Interviewer: An exposed isoleucine sits near the end of an aspartate-rich helix in our target, a helix-turn-helix transcriptional regulator from Lactobacillaceae. The binder is a nanobody.

The target sequence: MSETRKLVPWEDLEKNLHLVNKHDDKIIDILTDLMAERINSGISAVKFAKKIGMKSSQLSKIEALDSIPTFATLNRYANGLGHELEIRIV

The starting nanobody: EVQLVESGGGVVQPGGSLRLSCAASGFTIKIHLMSWVRQAPGKGPEWVSSIIGRRKTTMYADSVKGRFTISRDNSKNTLYLQMNSLRPEDTALYYCAKDPDGGDNPGRSSQGTLVTVSS

Structure prediction before any mutation:
């Protein structure tokens, strides 16, 4: 009930969450770019799931964008389109 | 829960224009793959156009390229389809869908909006 001393309206919390989660936004952008490439290539989600060794239900959950994908998931998706993701420490 | 409500359909002469709207609730459309699908009488569903991501990447079926424009207004959580140079073969029930191919729930838009192109 009183976990915080002041409650924040949902609209304000949403804005603040976006600011805190800018890293997650970049990850989502990568996935949506890959999804656009798949769709523009004409490969169905069902066929793509088979191509990358994933169940259609698993791919459907990833493409629903309800959660942040892991790097392993992003890389698996990218590999299916002929790309390799690279992590660099700068 | 996800709800999609279409509007803007009607009867128009060949060469005319219509703008369809799809008001979304239960999720924000700004990152998701949003699609327009149409179904002509006696035919299966046909994908028309999609928009995805914060970069607003748009995609179109060959049959509508250059004539239709998909867009969205994130502040209204609303998807649009501007249809120009309409032809009789564009006559169909038009509906929006959240998922890439609409396969799981092509009828989640439930009502759709009817577009009739006839002289």
């Amino acid at each position: 009930m009183s976990e915080t001393r002041k409650l924040v309206p949902w609209e304000d919390l949403e804005k603040n969450l976006h600011l805190v989660n800018k890293h997650d936004d970049k990850i989502i952008d990568i996935l949506t770019d890959l999804m656009a490439e798949r769709i523009n290539s004409g490969i169905s989600a069902v066929k793509f799931a088979k191509k990358i060794g994933m169940k259609s239900s698993q791919l459907s959950k990833i493409e629903a964008l309800d959660s942040i994908p892991t790097f392993a998931t992003l890389n698996r998706y990218a590999n299916g389109l002929g790309h390799e993701l690279e992590i660099r420490i700068v | 829960e996800v709800q999609l409500v279409e509007s803007g359909g009607g009867v128009v002469q060949p060469g005319g224009s219509l703008r369809l709207s799809c008001a979304a609730s239960g999720f924000t459309i700004k990152i998701h793959l949003m699609s327009w699908v149409r179904q002509a009488p006696g035919k299966g569903p046909e994908w028309v156009s999609s928009i995805i991501g914060r970069r607003k990447t748009t995609m179109y079926a060959d049959s509508v390229k250059g004539r239709f424009t998909i867009s969205r207004d994130n502040s209204k959580n609303t998807l649009y389809l501007q249809m120009n140079s309409l032809r009789p073969e564009d006559t169909a029930l038009y509906y929006c869908a959240k998922d890439p191919d609409g396969g799981d729930n092509p009828g989640r838009s439930s009502q759709g909006t009817l577009v009739t192109v006839s002289s």

How do they meet?

Designer: The nanobody lies along that helix, from target Asp25 to the isoleucine, Ile39, and also reaches the region around target Leu65. Every structure and binding outcome here is a prediction, with nothing measured. Numbering is sequential along each chain and follows no antibody scheme. Each variant carries substitutions in the template, the best nanobody so far.

Interviewer: What comes of His32Trp + Asp104His?

Designer: His32, in the first binding loop, hydrogen-bonds to the backbone of target Ala64 and rests against Leu65, while binder Asp104 has no regular partner. The variant ranks lower. The model cannot place it reliably; tryptophan may be too bulky, but the two effects cannot be separated.

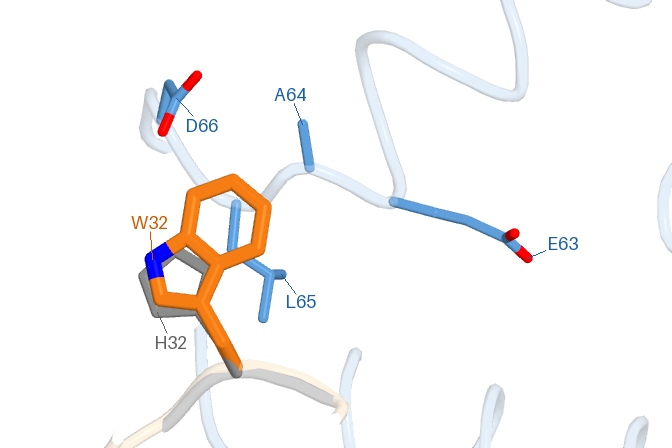
His32Trp is overlaid on the earlier pose near target Ala64 and Leu65, with the old side chain gray, the new one orange and target residues blue. These views use one predicted model apiece and draw its polar contacts as dashes; the discussion ignores those that don't recur across predictions.

Interviewer: And His32Tyr alone, at that same contact with target Ala64 and Leu65?

Designer: It is predicted to weaken binding. Tyrosine still touches Leu65, but the backbone hydrogen bond disappears, and binder Ile31 leaves target Ile28. This suggests that a ring alone is insufficient and the hydrogen bond matters.

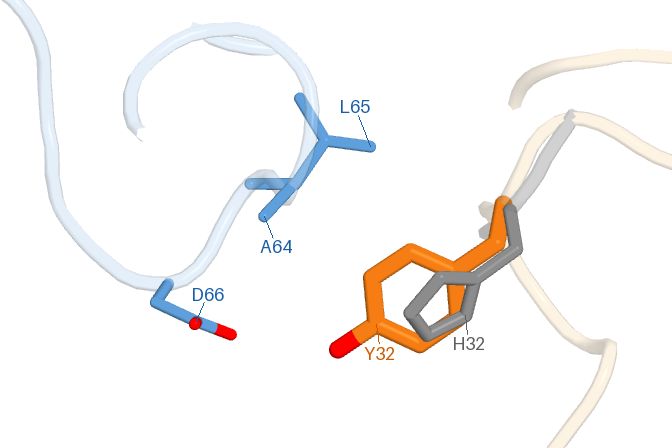
His32Tyr is shown beside target Ala64, Leu65 and Asp66.

Interviewer: How about Arg54Ser + Thr57Val, in the second loop?

Designer: Arg54 forms salt bridges with target Asp25 and Asp29, and Thr57 leans on target Ala36. This ranks far worse, with no dependable placement. Losing a positive charge opposite two aspartates is a plausible cause, though valine may contribute.

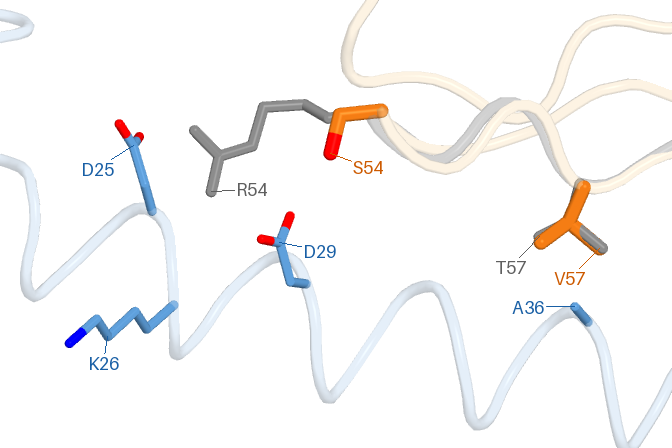
Arg54Ser + Thr57Val is overlaid on the earlier pose near target Asp25, Asp29 and Ala36.

Interviewer: What does Ile31Leu + His32Val + Leu33Arg do?

Designer: Ile31 touches target Ile28 and Leu65, His32 holds the backbone of target Ala64, and Leu33 covers target Met35 and Ile39. By the model, the variant is much less likely to bind. Its position is uncertain, but valine's side chain cannot hydrogen-bond, and arginine would probably put a charge against a greasy patch.

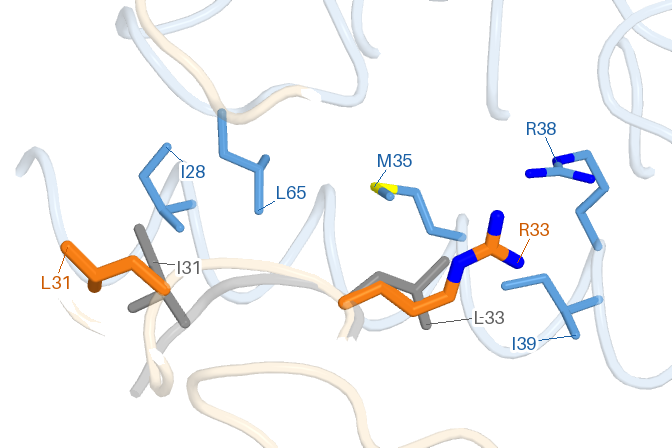
Leu33Arg + Ile31Leu is overlaid on the earlier pose near target Ile28, Met35, Ile39 and Leu65.

Interviewer: Take Lys30Leu + Ile52Thr + Gly53Gln.

Designer: Lys30 has no stable contact, Ile52 nestles against target Thr32 and Met35, and Gly53 only grazes that threonine. The set ranks far lower, and no convincing complex emerges. Threonine may be too polar at position 52, or glutamine may crowd the helix.

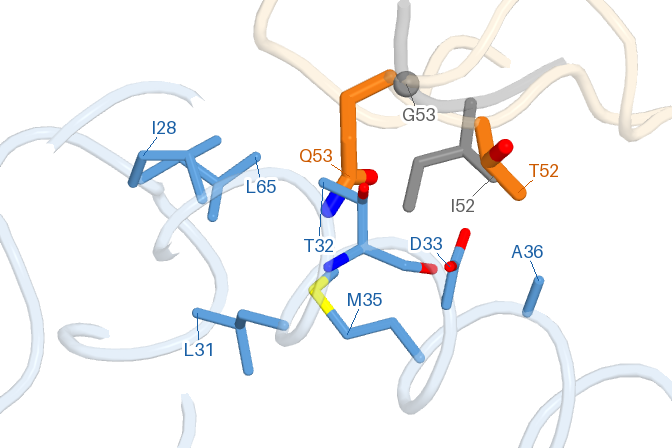
Ile52Thr + Gly53Gln is overlaid on the earlier pose near target Thr32, Met35 and Ala36.

Interviewer: What about Gly103Phe, in the third loop?

Designer: The glycine makes no lasting contact, and the ranking stays about level. Phenylalanine reaches target Gly42, Ile43 and Ser44, in the turn after the helix, but the added contact brings no clear benefit. The starting design remains the template.

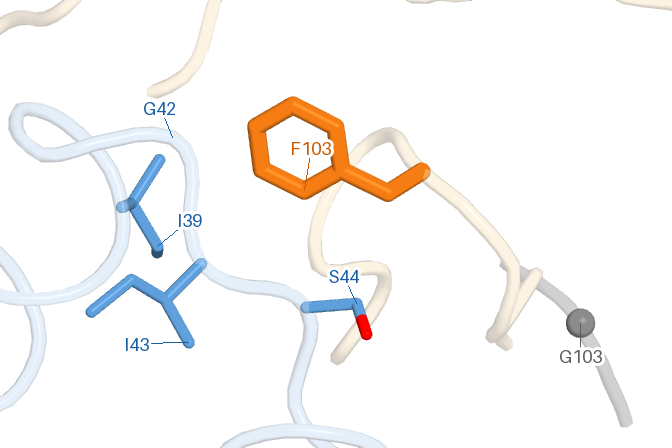
Gly103Phe is shown with target Ile39, Gly42, Ile43 and Ser44.

Interviewer: And His32Tyr + Thr57Trp?

Designer: These replace the histidine at target Ala64 and Leu65 and the threonine at target Ala36. The pair ranks worse and cannot be positioned with confidence. Tyrosine is already unfavorable alone, so this says little about tryptophan.

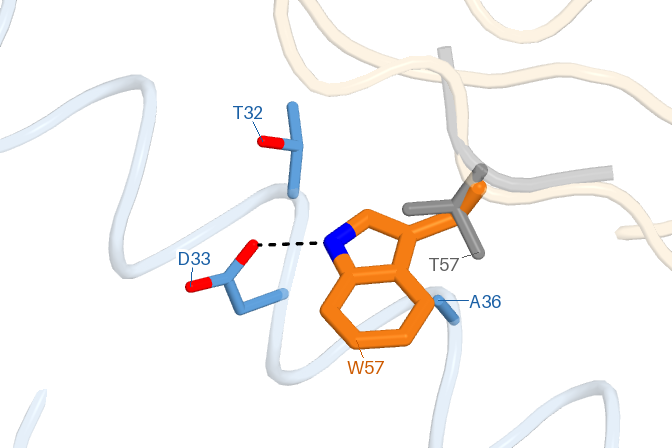
Thr57Trp is shown near target Thr32, Asp33 and Ala36.

Interviewer: Where does Lys30Thr + Ile52His + Arg54Tyr land?

Designer: Lys30 lacks a partner, Ile52 meets target Thr32 and Met35, and Arg54 pairs with target Asp25 and Asp29. Predicted binding weakens greatly. There is no reliable structure to read, but disturbing nonpolar packing while removing the arginine's charge could explain it.

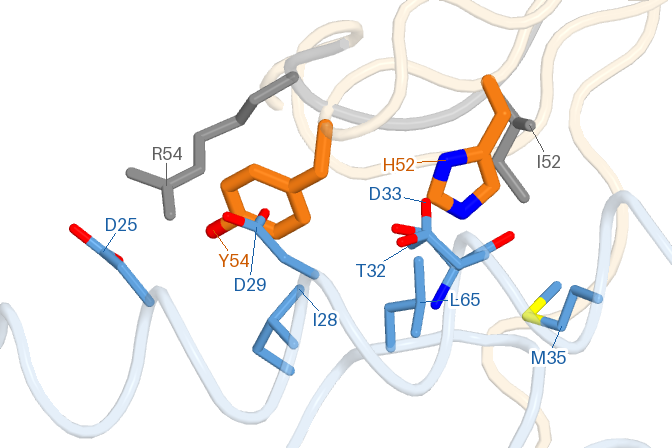
Arg54Tyr + Ile52His is overlaid on the earlier pose near target Asp25, Asp29, Thr32 and Met35.

Interviewer: How does His32Lys + Thr57Asn + Gly103Phe fare?

Designer: Again, His32 meets target Ala64 and Leu65, Thr57 touches target Ala36, and Gly103 is unengaged. This ranks higher and becomes the template. Lys32 keeps the Ala64 backbone bond and adds a salt bridge to target Asp66. Asn57 stays against Ala36 and hydrogen-bonds to target Asp33. Phe103 finds no steady partner here, and binder Ile31 loses target Ile28. The new polar links probably help, though neither is tested alone.

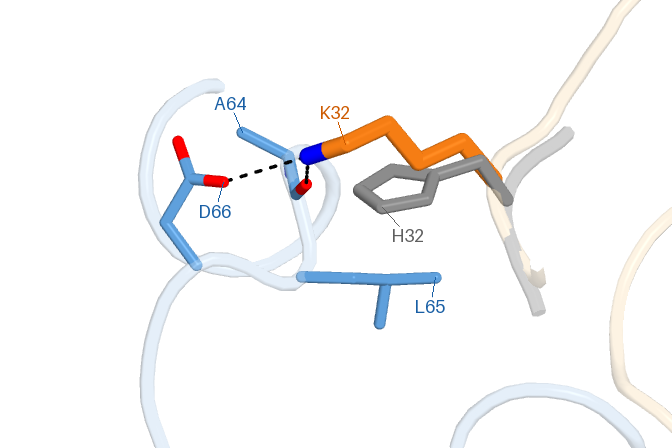
His32Lys is shown with target Ala64, Leu65 and Asp66.

Interviewer: What happens with Ile52Val + Gly102Pro?

Designer: Ile52 lies against target Thr32 and Met35, while Gly102 has no regular contact. The pair is predicted to strengthen binding, and both carry forward. Valine keeps those partners and adds target Ala36. Pro102 and Phe103 now meet target Ile39, and binder Asp101 bonds to the backbone of target Ala45, although Ile31 slips off target Leu65. Proline may stiffen the third loop in a useful shape, and the smaller valine may allow a closer fit.

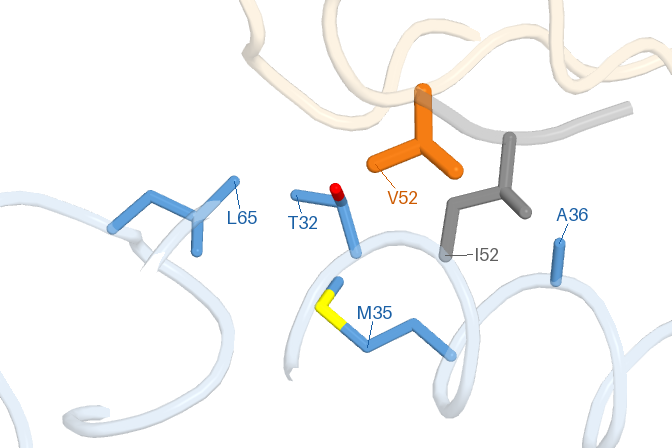
Ile52Val is shown among target Thr32, Met35, Ala36 and Leu65.

Interviewer: Consider Thr28Met + Leu33Val + Phe103Trp.

Designer: Binder Thr28 is unengaged, Leu33 covers target Met35 and Ile39, and Phe103 now spans target Ile39 and the turn from Gly42 to Ser44. The variant ranks lower. Met28 gains nothing, Val33 misses Met35, and Trp103 has no steady contact. Binder Asp104 loses a backbone bond to target Val46, though Ile31 regains target Leu65. Valine may be too short here, and tryptophan too large.

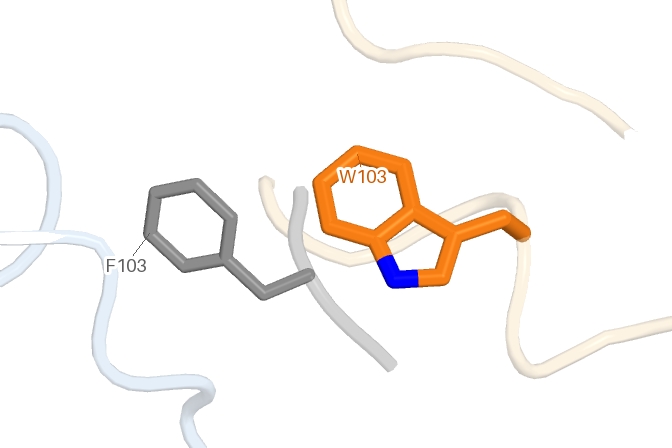
Phe103Trp is shown with no target residue close enough to draw.

Interviewer: What about Val52Ser by itself?

Designer: Val52 sits against target Thr32, Met35 and Ala36. With serine, the model finds binding far less likely. The nanobody shifts, bringing Ser52 to target Leu65. Lys32 loses target Ala64 and Asp66, and Leu33 loses target Ile39; new links, such as Arg55 to target Asp25, do not compensate. A nonpolar side chain at 52 seems to hold the whole interface in register.

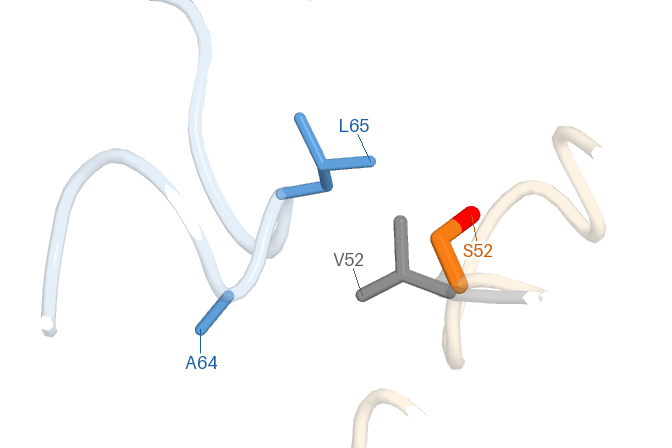
Val52Ser is shown in the variant's pose near target Ala64 and Leu65.

Interviewer: And Lys32Gly + Phe103Gly + Asp104Ser?

Designer: Lys32 links to target Ala64 and Asp66, Phe103 covers target Ile39 and the turn, and Asp104 hydrogen-bonds to target Ser44 and the Val46 backbone. This ranks much worse. Gly32 merely brushes target Leu65, which Ile31 regains, and the other two new residues hold nothing. Trimming side chains in both loops probably costs too much contact.

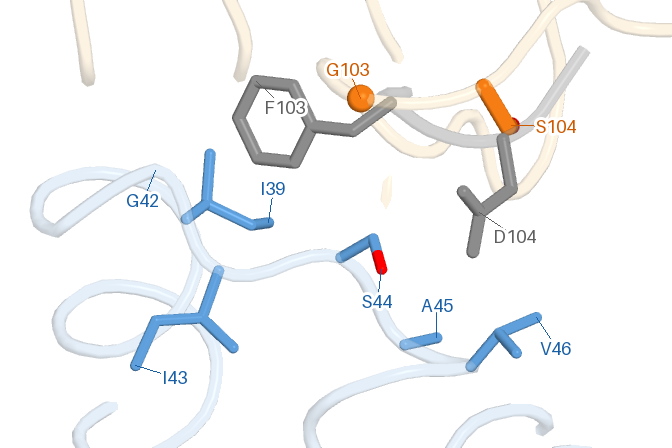
Phe103Gly + Asp104Ser is shown beside target Ile39 and Gly42 through Val46.

Interviewer: How does Pro100Leu compare?

Designer: Pro100 touches target Glu63 in the starting design but has no stable partner in this template. The variant ranks better and takes over as the template. Leucine has no stable partner either, and some contacts fade, including binder Trp47 with target Ile39 and binder Met59 with target Asn40. The contacts do not explain the gain.

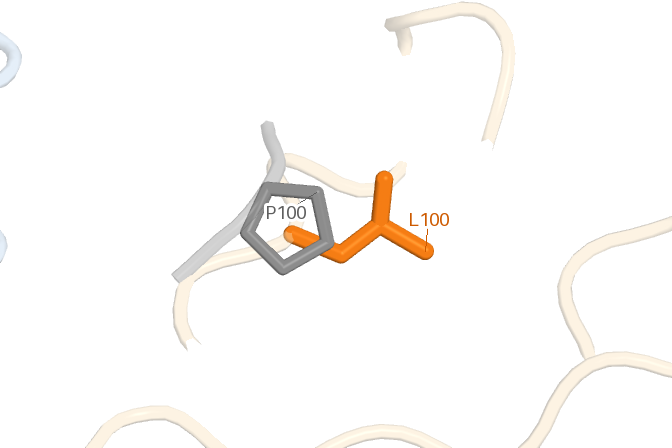
Pro100Leu is shown with no target residue within drawing distance.

Interviewer: What does Asn57His change?

Designer: Asn57 hydrogen-bonds to target Asp33 and touches Ala36. The ranking hardly moves, so asparagine stays. Histidine preserves both interactions, though Val52 loses target Met35. Either polar side chain appears able to serve here.

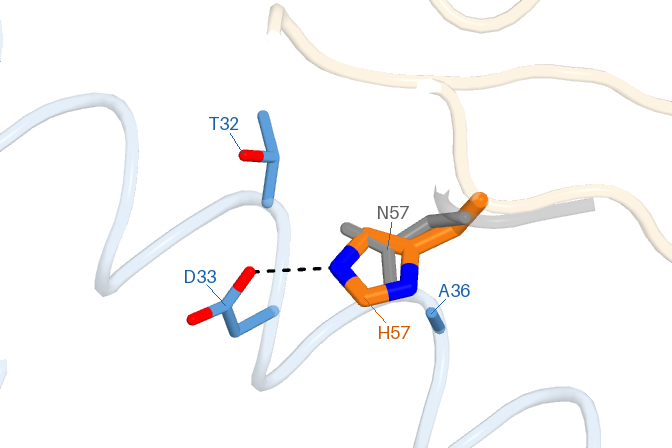
Asn57His is shown with target Thr32, Asp33 and Ala36.

Interviewer: Take Ile31Tyr + Arg55Leu + Phe103Leu.

Designer: In this template, Ile31 again touches target Ile28 and Leu65. Arg55 lies against target Asp29 and pairs with Asp33, while Phe103 covers target Ile39 and the turn. Binding is predicted to weaken sharply. Tyr31 gains a hydrogen bond to target Asp25 but gives up Leu65, and binder Arg54 loses its Asp25 salt bridge. Leu55 cannot pair with Asp33, and Leu103 misses Ile39. Lost charge pairing and thinner packing may both contribute.

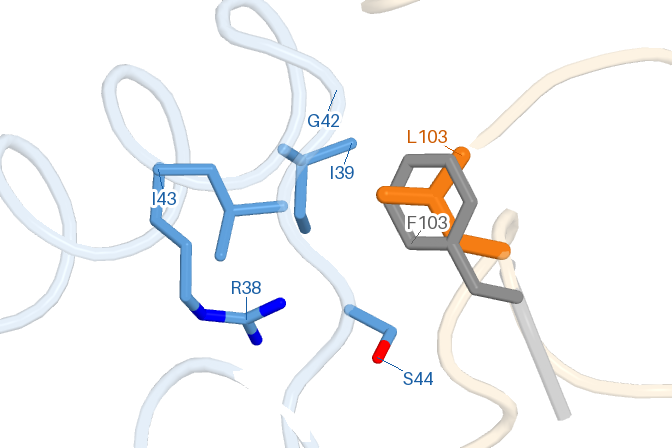
Phe103Leu is shown near target Ile39, Gly42, Ile43 and Ser44.

Interviewer: And Val52Ile + Asp101Phe?

Designer: Val52 meets target Thr32 and Met35. Asp101 forms a salt bridge with target Arg38 and bonds to the Ala45 backbone, despite the like charge of target Glu63 nearby. The variant ranks far lower. Ile52 keeps valine's partners and adds target Leu65, but Phe101 holds nothing, and Pro102 leaves target Ile39. Since earlier templates accommodate isoleucine, losing the aspartate is the likelier cause, though it is not isolated.

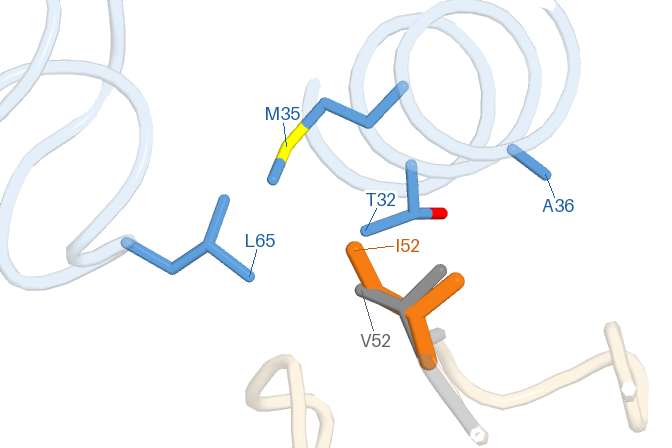
Val52Ile is shown among target Thr32, Met35, Ala36 and Leu65.

Interviewer: Which design comes out best overall?

Designer: The one carrying His32Lys + Ile52Val + Thr57Asn + Pro100Leu + Gly102Pro + Gly103Phe. It ranks far higher than the start, and its interface is predicted with confidence.

Its sequence: EVQLVESGGGVVQPGGSLRLSCAASGFTIKIKLMSWVRQAPGKGPEWVSSIVGRRKNTMYADSVKGRFTISRDNSKNTLYLQMNSLRPEDTALYYCAKDLDPFDNPGRSSQGTLVTVSS

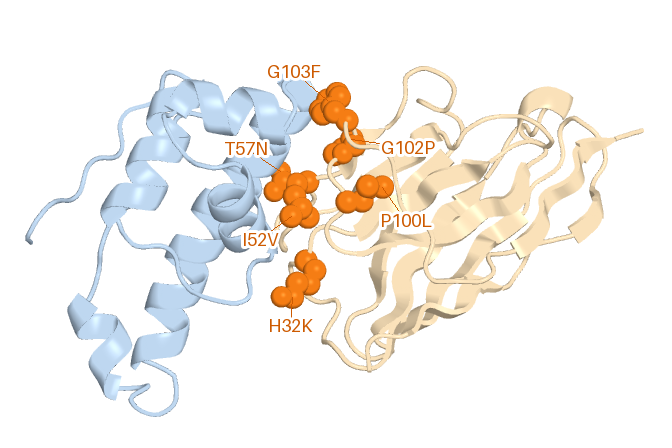
The final complex shows the target in pale blue and the binder in pale orange, with side chains that differ from the start as orange spheres.

Interviewer: So what does this target want from a binder?

Designer: The predictions favor a nonpolar center flanked by matched charges. In the center, binder Leu33, Val52 and Met59 cover target Thr32, Met35, Ala36 and Ile39, with the clearest evidence for a compact, nonpolar residue at 52. Along the acidic stretch, they favor arginines at 54 and 55 facing target Asp25, Asp29 and Asp33, plus a hydrogen-bond donor such as asparagine or histidine at 57.

In the first loop, Ile31 covers target Ile28 and Leu65, while Lys32 reaches both target Asp66 and the backbone of Ala64 and Leu65. In the third, Asp101 pairs with target Arg38, Pro102 and Phe103 gather around target Ile39, and Leu100 is preferred for reasons unclear.

The predictions discourage polar residues at 52 and tyrosine at 32. With less certainty, because those substitutions come in groups, they also discourage shortening or charging Leu33, resizing Phe103, and removing the charges at 54, 55 or 101.